The site on this bacterial head-tail adaptor protein poses a mixed chemical problem. A helix exposes nonpolar side chains that need covering, while nearby strands and a loop set acids beside bases, so a binder's charged groups can meet attraction and repulsion together. The binder here is a nanobody. All structures and outcomes are model predictions, and experiments might show different effects on binding.

Target sequence: MKSRFSRYNDGMLYVCEQRQQDTDFSAVKNARSMKDLNKILKLAYEERSKRDEDIQFAESIGRSLSMKVKTRSNEKVDSTKKITIGDKLYSIINIDHDRTAKEMYLYLEEERTIK

Starting nanobody: QVQLQESGGGLVQPGGSLRLSCAASGSISSNNLMGWYRQTPGNQRELVATITTLGFTKYADSLKGRFTISRENAENTVYLQMNSLKPEDTAIYYCKYLGLSERGPSKSYWGQGTQVTVSS

Co-folded model of the target and the binder:
């Protein structure tokens, strides 16, 4: 097994809650900036290559796979959360947990750049 | 291996409703997509609706509003509620399963199909 420091070396991501079900004002706020996202968790990640079947999975639900990342597993991460990496916002379109290795793969669709 | 057991098809009058079920068993991946396609003689299978274990859905545009897909993850079962049925909905409805695995090959399976007939 490689050391902890040789894994998840591609950067840091934030897991964010989007303010859903708010008033009309809140919907407008969610479109504006990083400040409108509630960051609940920070994870180191490793980018993984997209396989043909990963792309097929996304296309079968009308989505586009922008990025696949591997992180340590965390139970707070589910499909209601968003991901930021740098100034990019991503939707989680699939999560694959490897419970033996205590890792998870996040399948990400880029939504937009946020400021 | 994954086996798909479809049920709920049959004969119904125009304007009626049916609920299809598809239960997946065997080596079920925790990440999967299940759904329904339909086929008439001489044509390719066409999308009806799909749903992932995370609840993401896709519907054929023409069917949205009349058909609703749902799933029960604990039993690996998906349902298709079909309302306001029309004669043009007559087809064989196939359940589809696509499982993703980072630790082995991803696999795709089709059910045997269940006939839906909308006729007076």
């Amino acid at each position: 097994m490689k050391s902890r420091f040789s894994r998840y070396n591609d950067g840091m991501l934030y897991v964010c809650e989007q303010r859903q079900q708010d008033t009309d004002f809140s919907a407008v706020k969610n479109a504006r900036s990083m400040k409108d996202l509630n960051k609940i968790l920070k994870l180191a990640y490793e980018e993984r290559s997209k396989r043909d079947e990963d792309i097929q999975f996304a296309e079968s639900i009308g989505r586009s796979l922008s990025m696949k990342v591997k992180t340590r597993s965390n139970e707070k991460v589910d499909s209601t959360k968003k991901i930021t990496i740098g100034d990019k916002l991503y939707s989680i379109i699939n999560i694959d947990h490897d419970r033996t290795a205590k890792e998870m793969y996040l399948y990400l669709e880029e939504e937009r750049t946020i400021k | 291996q994954v086996q798909l057991q479809e049920s709920g098809g049959g004969l119904v009058q125009p304007g009626g409703s049916l609920r299809l079920s598809c239960a997946a068993s065997g080596s079920i991946s925790s990440n999967n997509l299940m759904g329904w396609y339909r086929q008439t003689p001489g044509n390719q299978r066409e999308l009806v609706a799909t749903i992932t274990t995370l609840g993401f859905t896709k519907y054929a545009d023409s069917l949205k509003g009349r058909f609703t897909i749902s799933r029960e993850n604990a039993e690996n079962t998906v349902y298709l509620q079909m309302n306001s049925l029309k004669p043009e909905d007559t087809a064989i409805y196939y359940c589809k399963y696509l499982g993703l695995s980072e630790r082995g090959p991803s696999k795709s399976y089709w059910g045997q199909g269940t006939q839906v007939t909308v006729s007076s």

Numbering runs sequentially along each chain rather than by an antibody scheme. Every mutation is in the nanobody, and each design is compared with the parent sequence, the best one up to that point.

## L100N in CDR3

L100N is far inferior by the score. The leucine rests against target E53, F57 and Y107, whereas the asparagine design has no reliable predicted pose. A polar amide is probably a poor cover for those aromatic rings.

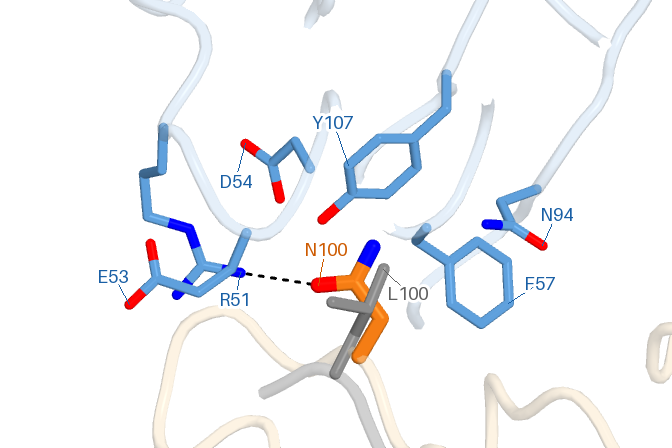
L100N near target E53, F57 and Y107, with the old side chain gray, the new one orange and target residues blue. Only one of the repeated predictions is pictured each time, with dashes for its possible hydrogen bonds; the discussion ignores those that don't recur across predictions.

## E102P in CDR3

By the score, E102P is also far inferior. The glutamate forms salt bridges with target R51 and K68 and hydrogen-bonds to Y107, while its backbone bonds to D96. With proline, the complex becomes uncertain. Losing both the carboxylate and the backbone NH likely outweighs any relief of repulsion from target D54 and D96.

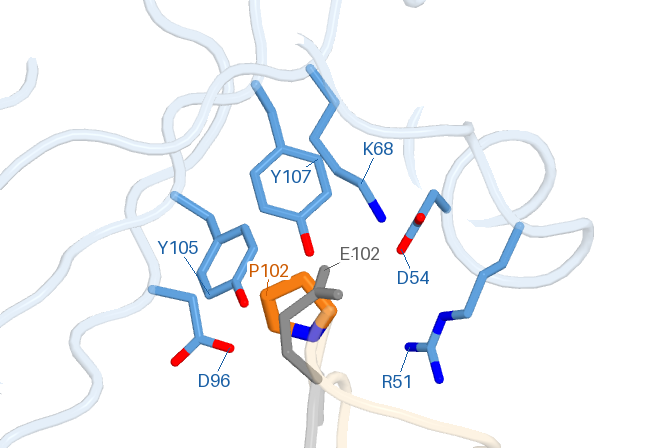
E102P among target R51, K68, D96 and Y107.

## K58T in CDR2

K58T gives a far inferior score. The lysine lies against target I61 and G62 without forming a salt bridge, and its replacement leaves no dependable binding mode. Short, branched threonine may be unable to reach that surface.

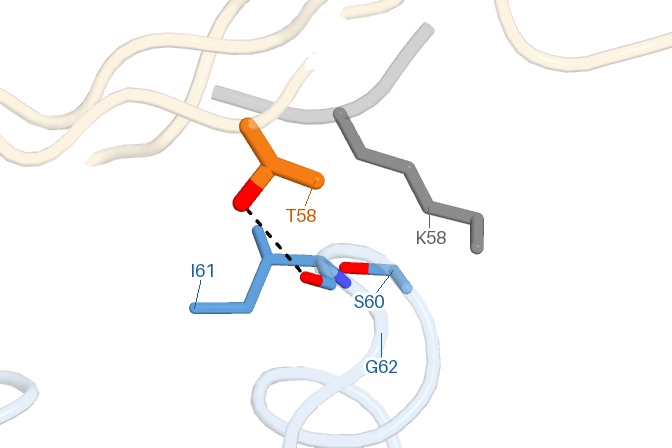
K58T beside target S60, I61 and G62.

## S106K in CDR3

The S106K design is inferior by the score. Serine sits against target E53, which might seem to invite a positive charge, but the lysine design cannot be placed with confidence. Its length, or the nearby target R51, may work against it.

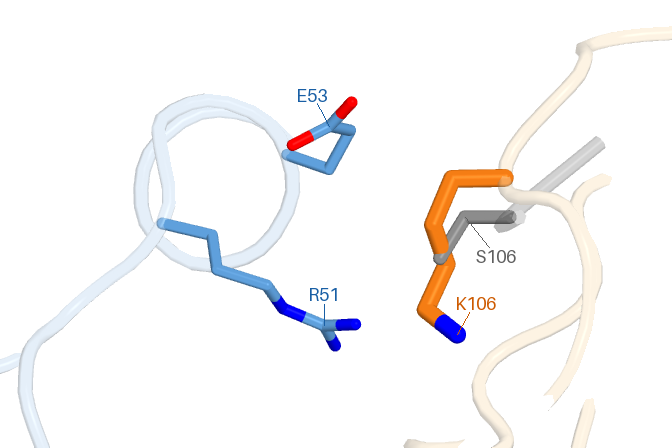
S106K with target R51 and E53.

## L98G in CDR3

With L98G, the score is far inferior. Leucine contacts Q56 and F57 on the target helix, and without it no clear pose emerges. Glycine removes nonpolar cover and may also loosen the base of CDR3.

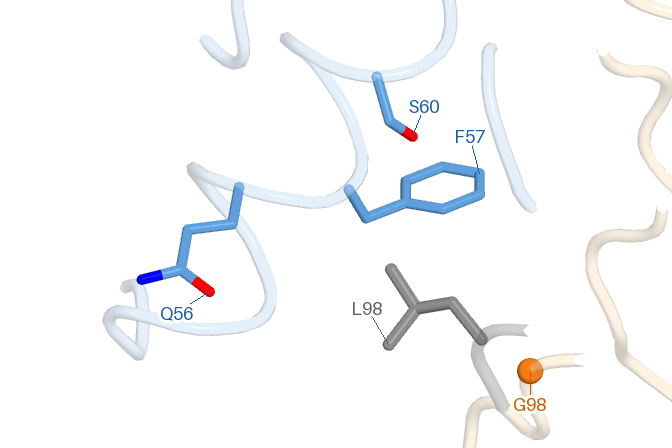
L98G facing target Q56, F57 and S60.

## T50Y in CDR2

T50Y proves far inferior by the score. Threonine hydrogen-bonds to the backbone of target S60, while the tyrosine design's placement is unresolved. Tyrosine keeps a hydroxyl, but carries it on a ring that is probably too large for this close approach.

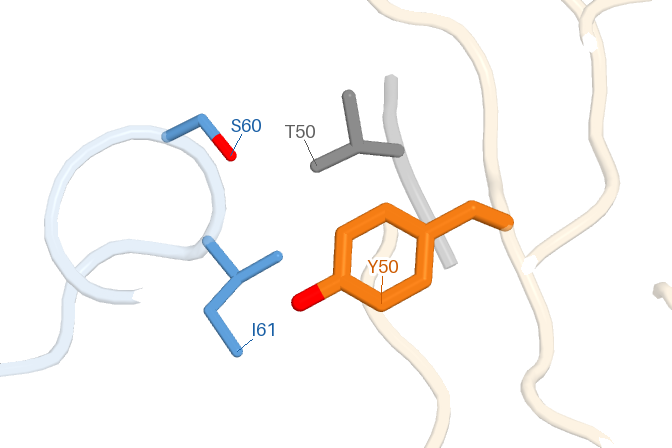
T50Y next to target S60 and I61.

## R103Y in CDR3

R103Y scores as inferior to the parent sequence. Arginine lies along target D98 and forms a salt bridge with it. Neutral tyrosine cannot supply that charge pairing, which may be why its design lacks a trustworthy pose.

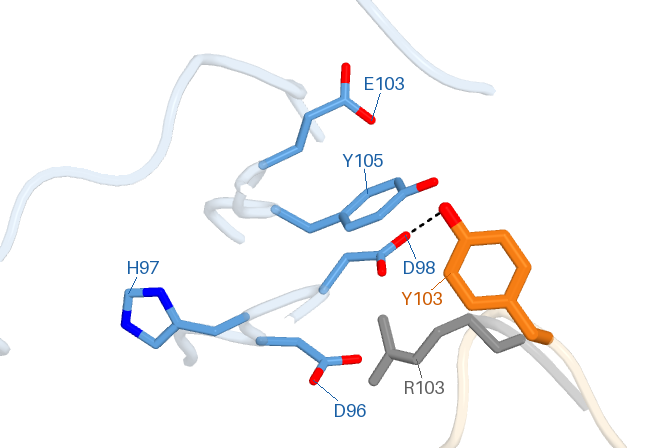
R103Y near target D96, H97 and D98.

## S101D in CDR3

S101D is about level by the score, so the parent sequence stays. Both residues hydrogen-bond to target R51 through their backbone. That bond needs no particular side chain, which plausibly explains the tolerance.

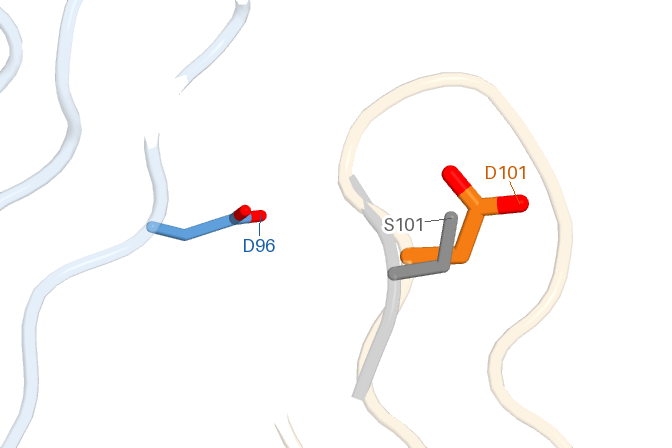
S101D shown with target D96.

## T57P in CDR2

The score rates T57P far inferior. Threonine only grazes target I61, so direct contacts do not explain the result or the uncertain pose. Proline may distort the backbone between nanobody F56 and K58, both of which lean on that isoleucine.

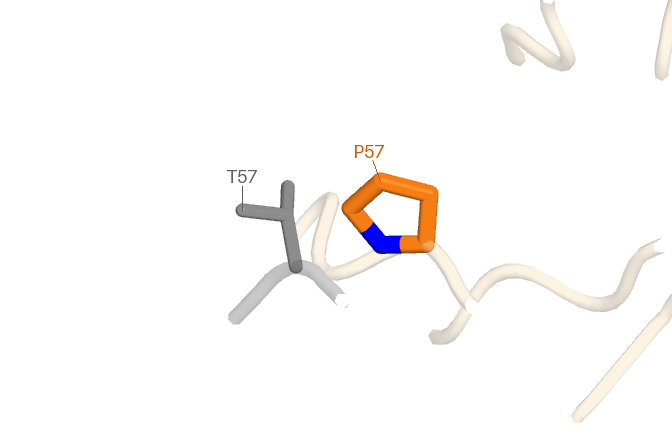
T57P, with no target residue close enough to draw.

## R103E in CDR3

R103E is inferior by the score, and its pose is in doubt. It replaces arginine's salt bridge partner for target D98 with an acid, in a region that also holds target D96. Lost attraction and added repulsion are the likely costs.

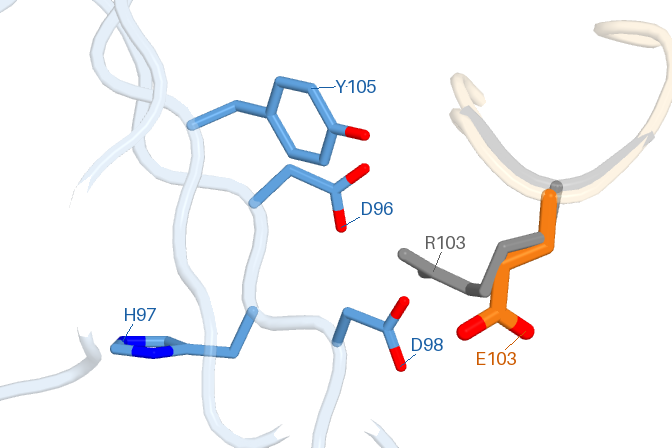
R103E beside target D96, H97 and D98.

## G104E in CDR3

G104E yields an inferior score. Glycine only brushes target R51, and the glutamate design has no convincing pose. The contacts offer little explanation, though extra negative charge may be unwelcome in a loop that approaches several target acids.

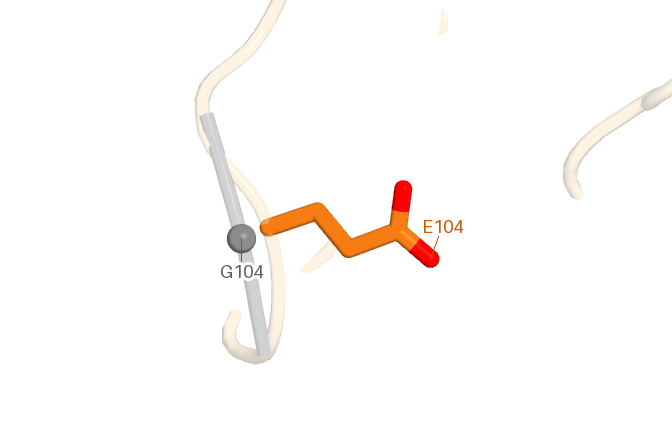
G104E, with no target residue within drawing range.

## R103P in CDR3

By the score, R103P is far inferior, again without a settled pose. Like tyrosine and glutamate, proline gives up the salt bridge to target D98. Its larger penalty suggests an additional cost from constraining the backbone next to nanobody E102.

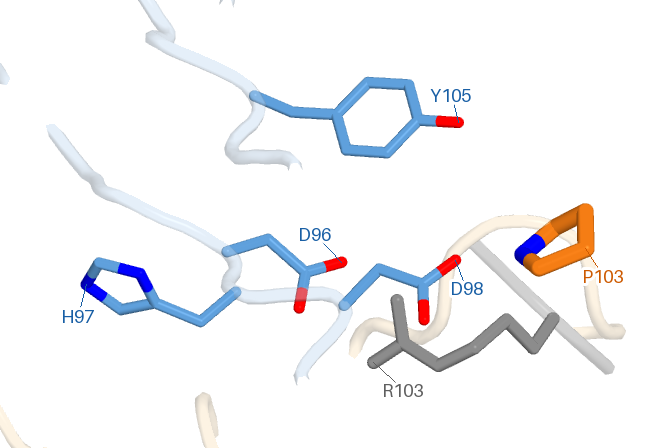
R103P near target D96, H97 and D98.

## T52S in CDR2

T52S is superior by the score and becomes the parent sequence. Threonine touches target F57 and I61, while serine, a methyl group smaller, touches only F57. Nanobody K58 gains a hydrogen bond to the backbone of target E59, but nanobody L33, L98 and L100 lose contact with target S60, F57 and E53, respectively. The smaller residue may let the helix settle differently, although these mixed changes do not fully explain the gain.

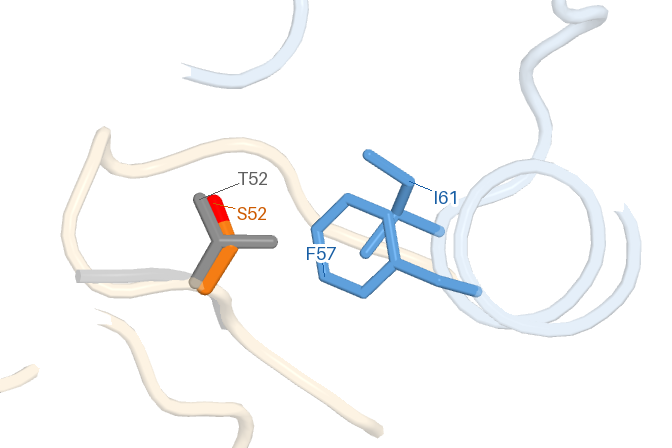
T52S against target F57 and I61.

## K58L in CDR2

Added to T52S, K58L gives a superior score and is carried forward. In this parent, lysine bonds to the backbone of target E59 and contacts S60 and I61. Leucine gives up the hydrogen bond and lies against target I61 and G62, and the contacts that nanobody L33, L98 and L100 had lost return. Together with K58T, this suggests that nonpolar reach matters more here than charge.

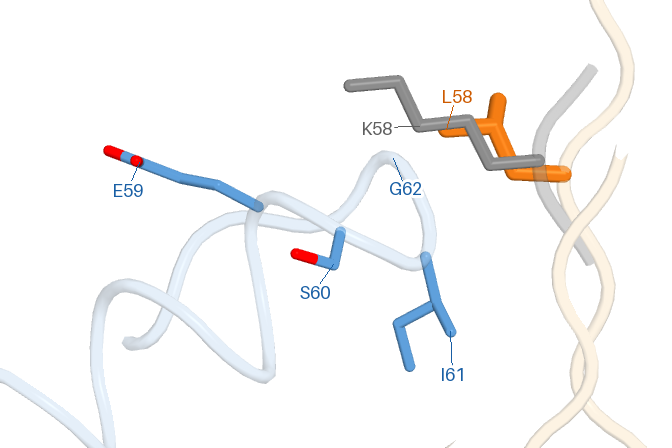
K58L alongside target E59, S60, I61 and G62.

## L33V in CDR1

On the T52S+K58L parent, L33V is far superior by the score and is kept. Leucine contacts target F57, S60 and I61, and valine retains the two hydrophobic partners while releasing S60. Nanobody S52 now reaches target I61, and nanobody N31 picks up contact with target N94. A shorter nonpolar side chain appears to let its neighbours fit more closely.

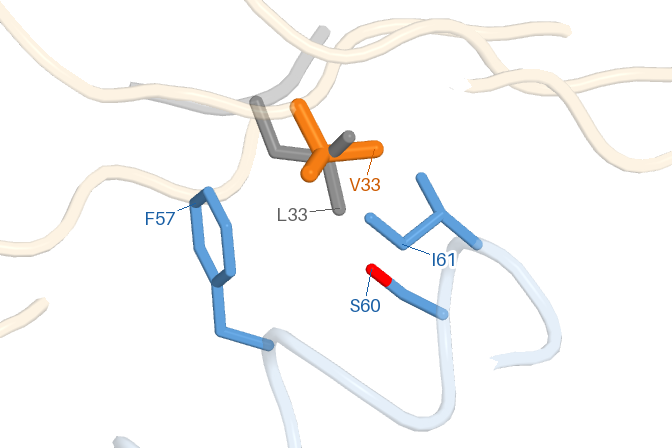
L33V facing target F57, S60 and I61.

## G104R in CDR3

G104R leaves the score essentially unchanged and is not adopted. Arginine, like glycine, hardly meets target R51, though nanobody L98 gains contact with target Q56. The position evidently can hold a large side chain, so charge may explain the G104E result better than size, with the caveat that the parents differ.

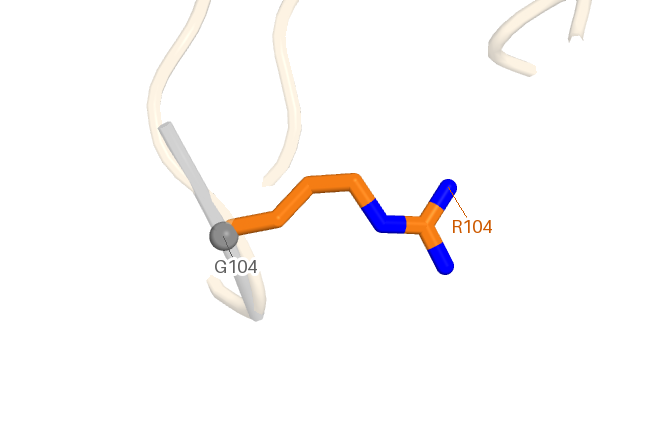
G104R, with no target residue near enough to show.

## S52Y in CDR2

S52Y is far inferior by the score and is dropped. Serine fits against target I61 in this parent, whereas tyrosine leaves the binding mode undetermined. Since serine also outperforms threonine, space beside the helix is probably tight.

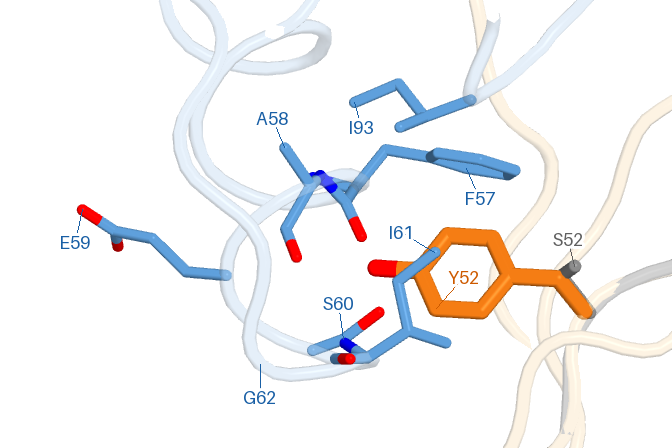
S52Y laid onto the earlier design's pose, near target F57, S60, I61 and I93.

## What the target asks of a binder

The best design is L33V+T52S+K58L. It is far superior to the starting nanobody by the score, and its interface is predicted with confidence.

Final nanobody: QVQLQESGGGLVQPGGSLRLSCAASGSISSNNVMGWYRQTPGNQRELVATISTLGFTLYADSLKGRFTISRENAENTVYLQMNSLKPEDTAIYYCKYLGLSERGPSKSYWGQGTQVTVSS

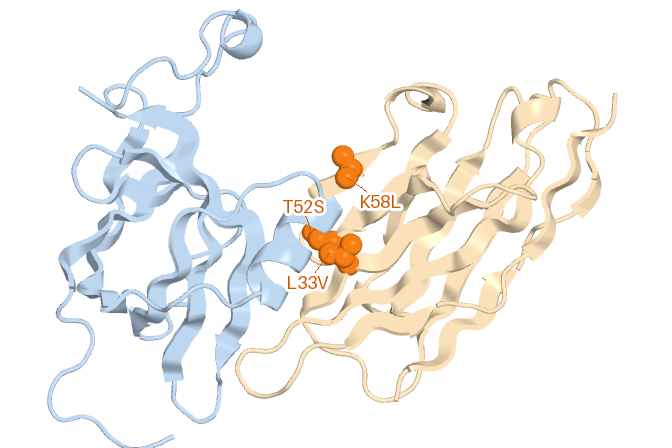
The final complex, with the target pale blue, the nanobody pale orange and the side chains that differ from the start as orange spheres.

The predictions favor well-fitted nonpolar cover for target F57 and I61. On the nanobody, that means compact valine at 33, small serine at 52 and leucines at 58, 98 and 100, with T50 bonding to the target's S60 backbone. Nanobody L54 contacts target S79 and N94, and nanobody F56 spans target I61, R63, I92 and I93, though neither position is tested by mutation.

At the charged patch, they favor keeping an acid at nanobody 102 for target R51, K68 and Y107, and arginine at 103, which in the final model forms a salt bridge with target D96 and lies against D98. Nanobody 101 tolerates aspartate and 104 tolerates arginine, without benefit.

The changes to avoid in the nanobody, on these predictions, are bulky rings at 50 or 52, proline at 57, 102 or 103, short or polar substitutes for the leucines, loss of the positive charge at 103, glutamate at 104 and lysine at 106.